User: The residue that stands out at this site is a phenylalanine, sitting among aspartates and glutamates on the helices of a DUF47 domain-containing protein. How should a small helical binder deal with greasy and acidic surface side by side? Here are the two chains.
Target sequence: MAKNRNDYFELVKTQVSYCVQASVLLEDILGSYATCNLEEQREHMHDIEHKADEIHHDILSSLSAEFITPIDQEDILRLVQIIDDVTDALDEVVLECHMFHIAELPQGVHAFGKIVNRCVKALYEAAGELKSFKKPEKLRSLLVQVNTIEGEADAAYSEAIYKLFGEETDARKLIGGKAVYDCLENCCDLCEHAADVIDQIIIKNT
Starting binder: MRRRFRRRASRRRLRRLMRFFLEARRSSGGADSRELFKAFIQLLLRWHERKRRRRRRLYRRSSSRDRH

A model of the two together, with the target as the first chain:
């Protein structure tokens, strides 16, 4: 049976919904880091990433077999790939905490996790409006929101690194803290890249 | 640390390759353009399958199920 035109819009929205789930879990882990069972939380994060990877694979398979799509196949491909990178980046924060044996998070890490969650949720809202790309007023405002939050993340990153290197003298804590902040900032940077891809779709179709 | 850099560098190379491929596809016509797209999707599917296998191995080692 032929798929209707909104299958890819719903599939992309679902793909980003796993990013939201991962970012909510990430914020919870960072906020409860001293007391949480990190191994159990890593398993939960891995399960979310696995579900996201399955839908990503299914979208790619559908694109290889289907030539009539509501927006250009290449645009769907670029968007789907960057969204997969967002999921991977969120998972990587927790994986790095594990691999670096981080005993304590720098004080600013949980607040940064909240910014990441806001950024991913803004991207999710934009993904939900992607079907309206030909009349994109609401969609554009949501993309501005993603970019604004990414700008907040850039500022927070600069302040966090300045404070970390100004106050911490233990080389292991510096290396681990820098690594965690780098991963968190990368999550928001990738959300901005996804918003840029969506903006290019708007430009191309208006 | 080295594995982390390989993963990030590998994803960046993949994104650059995708950009280059899609630019080249725009220069192609009709059936050639469709066949290039299908071929690139097959490369992506293989890339992501390798990634999935690596992740499964990583998480199994962490779980240390061999202690039974």

Reply: The phenylalanine is target F100, and binder M1 rests against it. Nearby, binder arginines R11, R15 and R55 pair with target acids including E92, D85 and D88. Farther along, binder F37, F40, I41, L44 and L45 cover a greasy patch around target L60, L63 and L77. Keep one caution in mind: the structures are computed models, and whether a change helps, hurts or makes no difference to binding is likewise a computed judgment, not a measurement.

User: Round one makes three changes, R15->K/F37->L/Y59->Q. R15 has a salt bridge with target D85, F37 packs against target L63, Q73 and L77, and Y59 lies on target R42 and H46 while hydrogen-bonding to D91. Is binding predicted to be preserved in this variant?

Reply: No, it's predicted to be reduced, so the starting design stays the incumbent. The model gives no reliable placement for the variant, so its new contacts can't be read. Two aromatic rings are lost together, which may matter, but the three changes can't be separated.

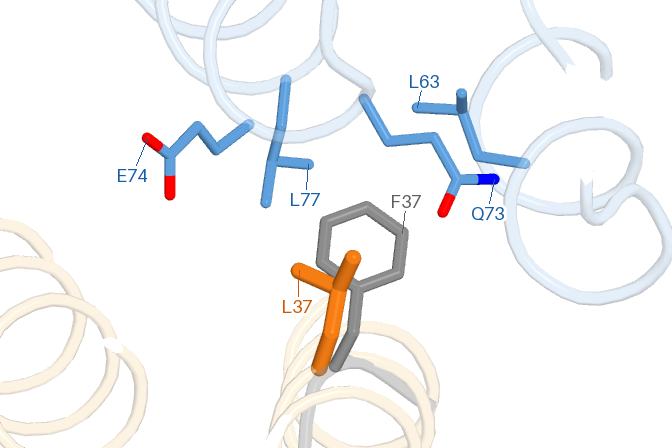
Binder F37->L near target L63, Q73, E74 and L77, with the old side chain in gray, the new one in orange and target residues in blue. Here and below, any dashes link polar atoms that lie close in one sampled model; the description keeps to bonds found in a majority of the models.

User: Next is R11->K/R55->K/S63->N. R11 pairs with target E92. R55 packs on target E49 and forms salt bridges with E49, D88 and D91. S63 only grazes E39 and E43. Does this raise predicted binding?

Reply: It doesn't; predicted binding is flat, and the incumbent stays. K11 pairs with target D85 and D88 instead, K55 keeps E49 and D88 but drops D91, and N63 settles on nothing. Lysine carries the same positive charge as arginine, which probably explains why this acidic surface accepts the swaps.

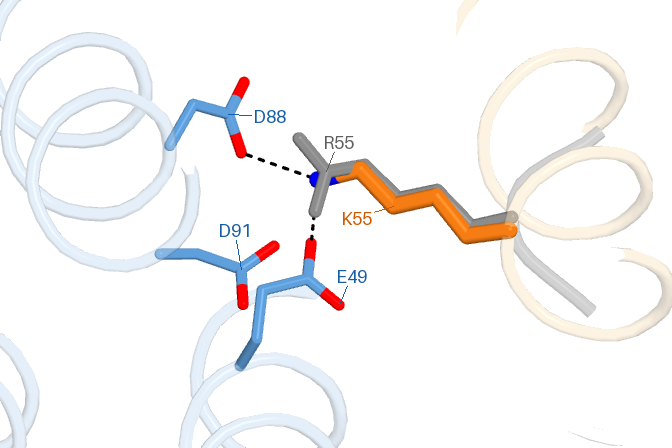
Binder R55->K beside target E49, D88 and D91.

User: Now a charge reversal on its own, R52->E. R52 makes a salt bridge with target D53. Does the change weaken predicted binding?

Reply: No, predicted binding looks unaffected, though the incumbent is kept. E52 now sits near the like charges of target E49 and D53, which ought to be unfavorable. Elsewhere, binder R8 picks up a hydrogen bond to the backbone of target D182 and packs on N186. Those gains might offset the repulsion, but the contacts don't settle it.

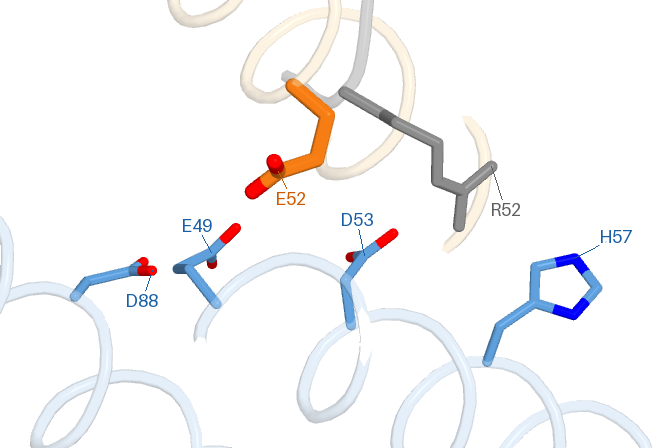
Binder R52->E near target E49, D53, H57 and D88.

User: R7->Q is the next round. In the incumbent, R7 does little more than brush target L95. Is predicted binding impaired?

Reply: No, it's predicted to be preserved, and the incumbent stands. Q7 finds no lasting partner on the target. Since the arginine was hardly used in this pose, removing its charge probably costs little.

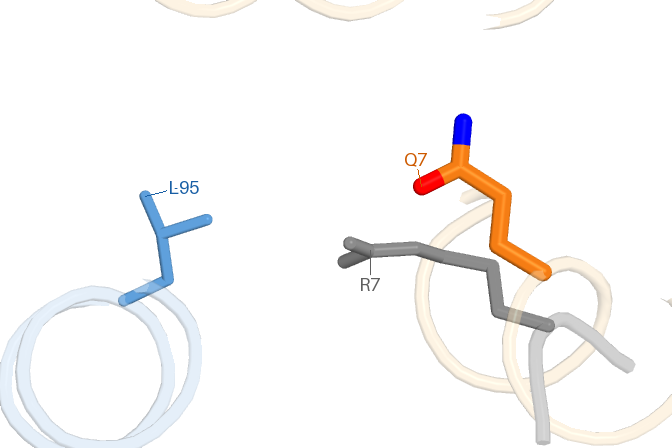
Binder R7->Q near target L95.

User: Then three together: K38->L/R52->L/S62->K. K38 lies against target F67, R52 pairs with target D53, and S62 hydrogen-bonds to target R42 and H98. Does the variant bind more tightly than the incumbent in the prediction?

Reply: No, less tightly, by prediction, so none of the three is carried forward. The variant has no dependable modelled pose, so there are no new contacts to interpret. One possible factor is that K62 would bring positive charge toward target R42, but no single change can be blamed.

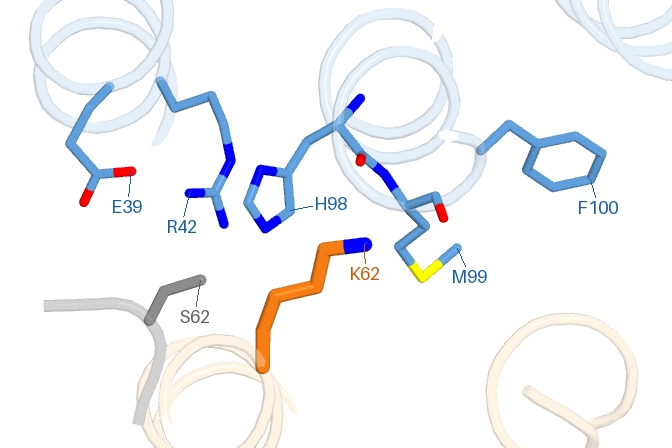
Binder S62->K, with the variant laid onto the earlier design's pose, near target E39, R42, H98, M99 and F100.

User: R15->D comes alone. R15 has its salt bridge with target D85, so this puts an acid where a base met an acid. Does it affect how the binder is predicted to bind?

Reply: It doesn't appear to: predicted binding is about the same, and the incumbent remains. D15 holds no steady contact, and the whole pose shifts. Binder F37 gains target S64, while M18 loses Q81. The shift may let D15 avoid target D85, though the contacts don't prove that.

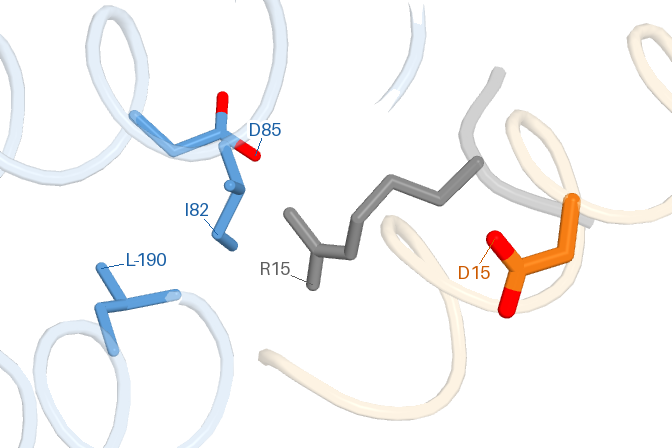
Binder R15->D near target I82, D85 and L190.

User: Next, R4->F/K51->R/Y59->W. R4 only skims target E92, E96, A179, D182 and C183. K51 forms salt bridges with target D84 and D88. Y59 packs on target R42 and H46 and hydrogen-bonds to D91. Is binding predicted to be preserved?

Reply: Preserved and improved, according to the prediction, so this variant becomes the incumbent with all three changes. F4 packs on target E96 and M99, R51 pairs with E49 and D53, and W59 lies on E43 and H46. Binder R7, unchanged here, now forms salt bridges with target D88 and D91. A plausible reason is the added aromatic surface near M99, but the credit can't be divided among the three.

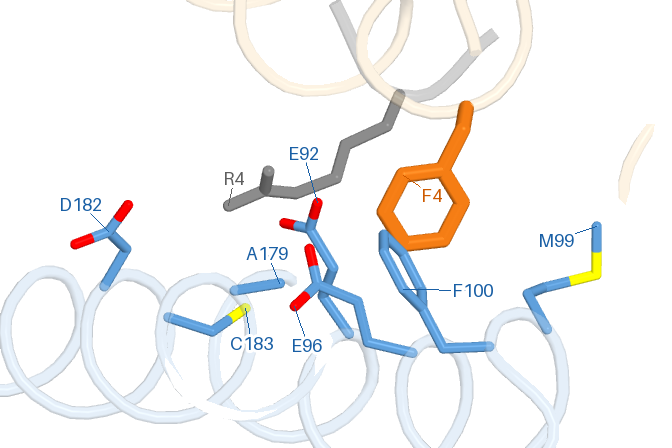
Binder R4->F near target E92, E96, M99, F100, A179, D182 and C183.

User: In this new incumbent R7 is busy: salt bridges with target D88 and D91, a hydrogen bond to the backbone of D88, and packing on E92. The round is R7->Y. Does it raise predicted binding?

Reply: It does, and Y7 joins the incumbent. Y7 hydrogen-bonds to target D88 and packs on L95. Binder M1 now reaches F100, L58 reaches L95, and W59 reaches V94, although R8 loses its salt bridge with E92. Tyrosine offers both a polar group and a ring, which likely suits a spot where acids border greasy residues.

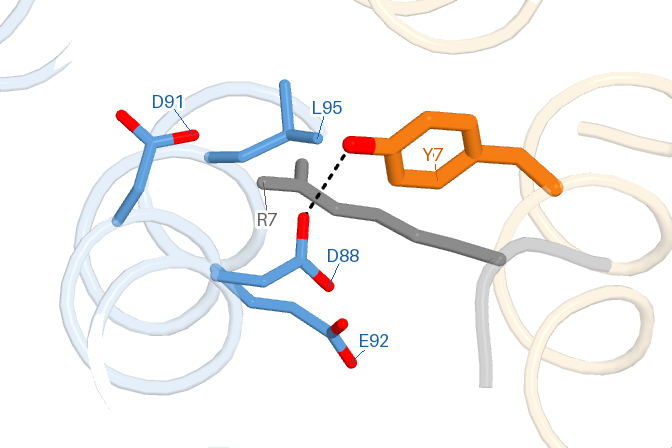
Binder R7->Y near target D88, D91, E92 and L95.

User: Now M1->F/R8->L/R61->N. M1 packs on target F100, R8 packs on E92 and pairs with E96, and R61 makes a salt bridge with E39. Does this weaken predicted binding?

Reply: Yes, it does, and by a large margin in the prediction; the incumbent keeps its M1, R8 and R61. F1 covers target M99 and F100, but L8 merely grazes E92 and N61 holds nothing. Binder Y7 also loses L95, and R26 loses its salt bridge with E74. Two positive charges facing acids are gone, a likely cost, though the round can't say which change matters most.

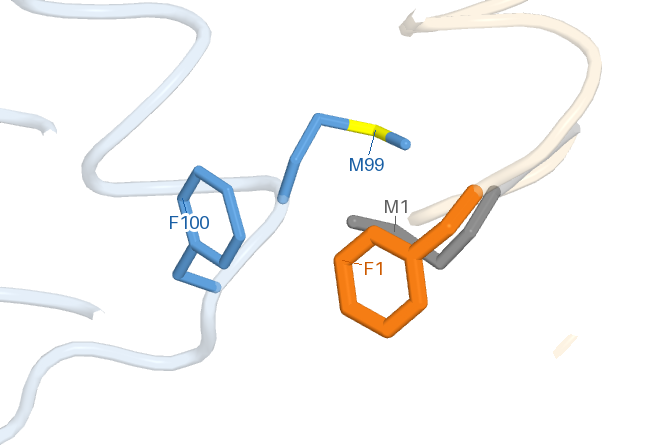
Binder M1->F near target M99 and F100.

User: The next set is R8->K/L17->R/H48->K. R8 packs on target E92 and pairs with E96, L17 has no steady contact, and H48 packs on H56 and hydrogen-bonds to Q81. Is predicted binding impaired?

Reply: No, it's predicted to be preserved, without a gain, so the incumbent is unchanged. K8 pairs with both E92 and E96, R17 still touches nothing, and K48 forms salt bridges with D53 and D84 while staying on H56. Positive charge is kept at position 8, which probably helps the set hold level.

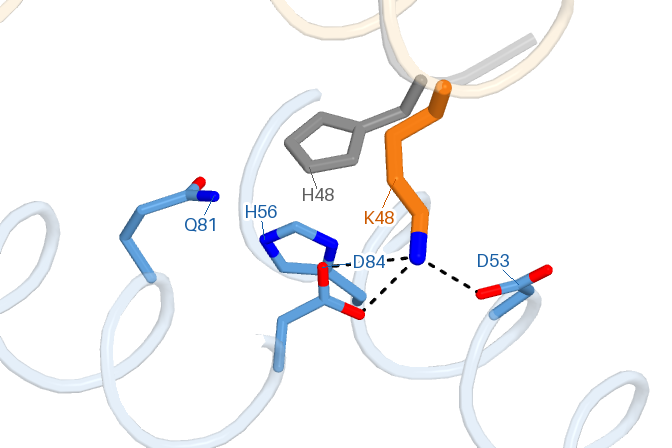
Binder H48->K near target D53, H56, Q81 and D84.

User: R67->Y is a single change near the binder's tail, where R67 has no steady target contact. Is the variant predicted to bind more tightly than the incumbent?

Reply: No, just as tightly, by prediction, and the incumbent stays. Y67 has no steady contact either. A residue off the interface has little to contribute, which is the likely reason.

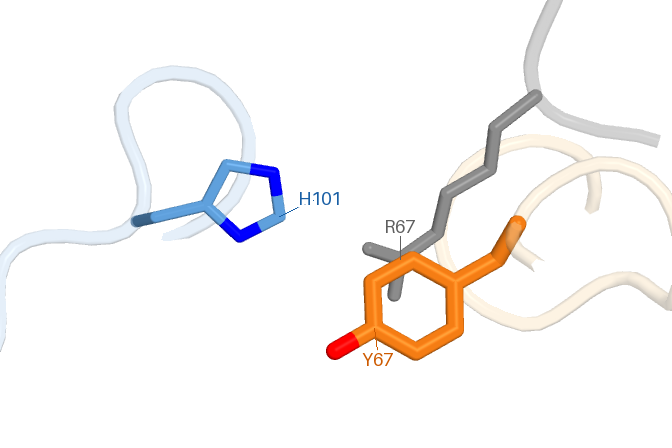
Binder R67->Y near target H101, with the old binder laid onto the new pose.

User: Position 52 returns with R52->N. In the current incumbent R52 packs on target D53 and forms a salt bridge with it. Does the change affect predicted binding?

Reply: It seems to: predicted binding weakens, so R52 stays. N52 still hydrogen-bonds to D53, and binder R8 and R51 gain salt bridges with E92 and D53, while Y7 loses L95. Losing the charge pair is a tempting explanation, but R52->E was level in the earlier incumbent, so the contacts alone don't explain this result.

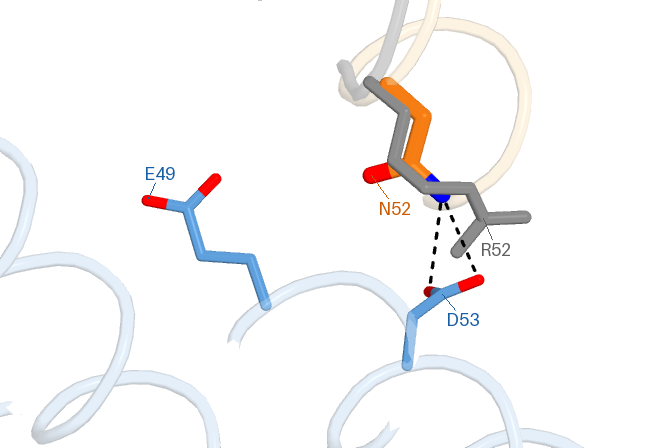
Binder R52->N near target E49 and D53.

User: R11->V is next. R11 now forms salt bridges with target D84, D85 and D88, and packs on the last two. Is predicted binding preserved?

Reply: No, it's predicted to be much reduced, and the incumbent holds. V11 has no steady contact with the target. Binder R8 and R51 gain salt bridges with E92 and D84, but Y7 loses L95. Valine is uncharged and can't pair with this cluster of aspartates, the probable cause of the drop.

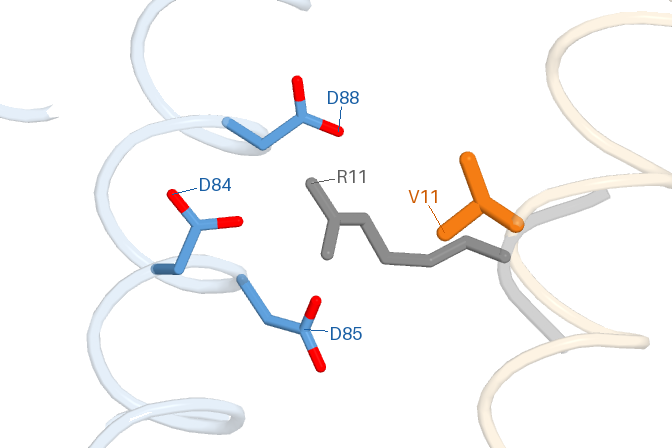
Binder R11->V near target D84, D85 and D88.

User: The same position comes up in R11->K/R15->H/H48->K. R11 holds those three aspartates, R15 pairs with target D85, and H48 packs on H56 and hydrogen-bonds to Q81. Does this set raise predicted binding?

Reply: It doesn't; predicted binding is flat, and the incumbent stays. K11 keeps salt bridges with D85 and D88, H15 hydrogen-bonds to D85, and K48 pairs with D53 and D84 while packing on H56 and L60. Binder R26 loses its salt bridge with E74. Lysine's charge at position 11 probably preserves what valine could not.

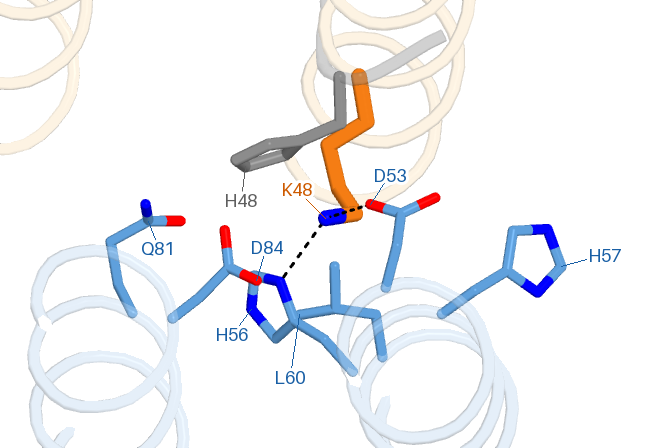
Binder H48->K near target D53, H56, H57, L60, Q81 and D84.

User: Then L45->F, alone. L45 packs on target H57 and L60. Does it weaken predicted binding?

Reply: No, it strengthens it in the prediction, and F45 enters the incumbent. F45 keeps H57 and L60 and adds S61, while binder H48 loses its hydrogen bond to Q81. The larger aromatic side chain likely covers more of this patch.

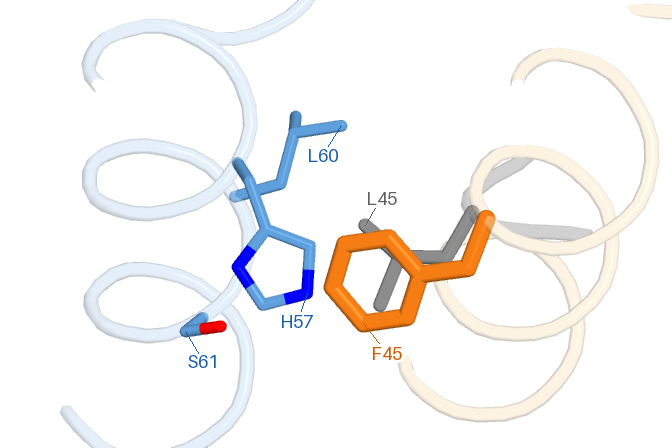
Binder L45->F near target H57, L60 and S61.

User: Where does that leave the design, and what does this target want from a binder?

Reply: This last incumbent is the overall best, predicted to bind far better than the start. It carries R4->F, R7->Y, L45->F, K51->R and Y59->W.
Final binder: MRRFFRYRASRRRLRRLMRFFLEARRSSGGADSRELFKAFIQLLFRWHERRRRRRRRLWRRSSSRDRH

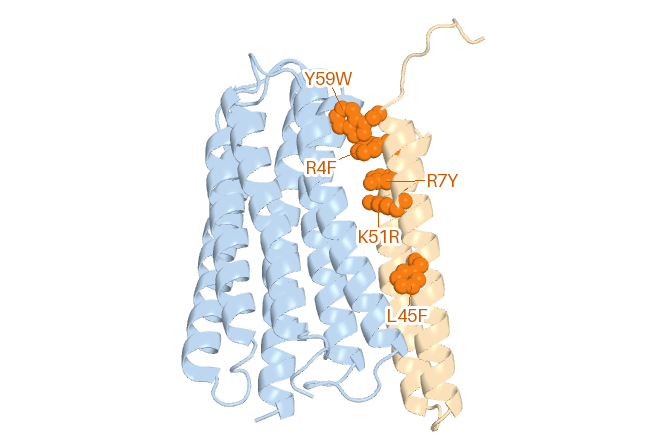
The whole final complex, with the target in pale blue, the binder in pale orange and the side chains that differ from the start as orange spheres.

The predictions favor matching each part of the surface with its own chemistry. Around target L95, M99 and F100, binder M1, F4, Y7, L58 and W59 supply greasy and aromatic contact. Y7 has the clearest support there, since it won alone; F4 and W59 arrived together with R51. Around target H57, L60, L63 and L77, binder F37, F40, I41, L44 and F45 do similar work, and the gain from F45 was also isolated.

Along the acidic helix, position 11 wants a positive charge: valine alone was predicted to be far worse, while lysine held level in two sets. Arginine or lysine also suits positions 8 and 55, though their swaps were never tested singly. Position 15 is more forgiving, since even aspartate held level. Position 52 resists a simple charge rule: asparagine lost, yet glutamate had held level in an earlier design.

What to avoid, on these predictions, is an uncharged side chain at position 11 and, more tentatively, leucine at position 8 or loss of the aromatic rings at 37 and 59. Changes at positions that don't touch the target, such as 67, are poor places to look for gains.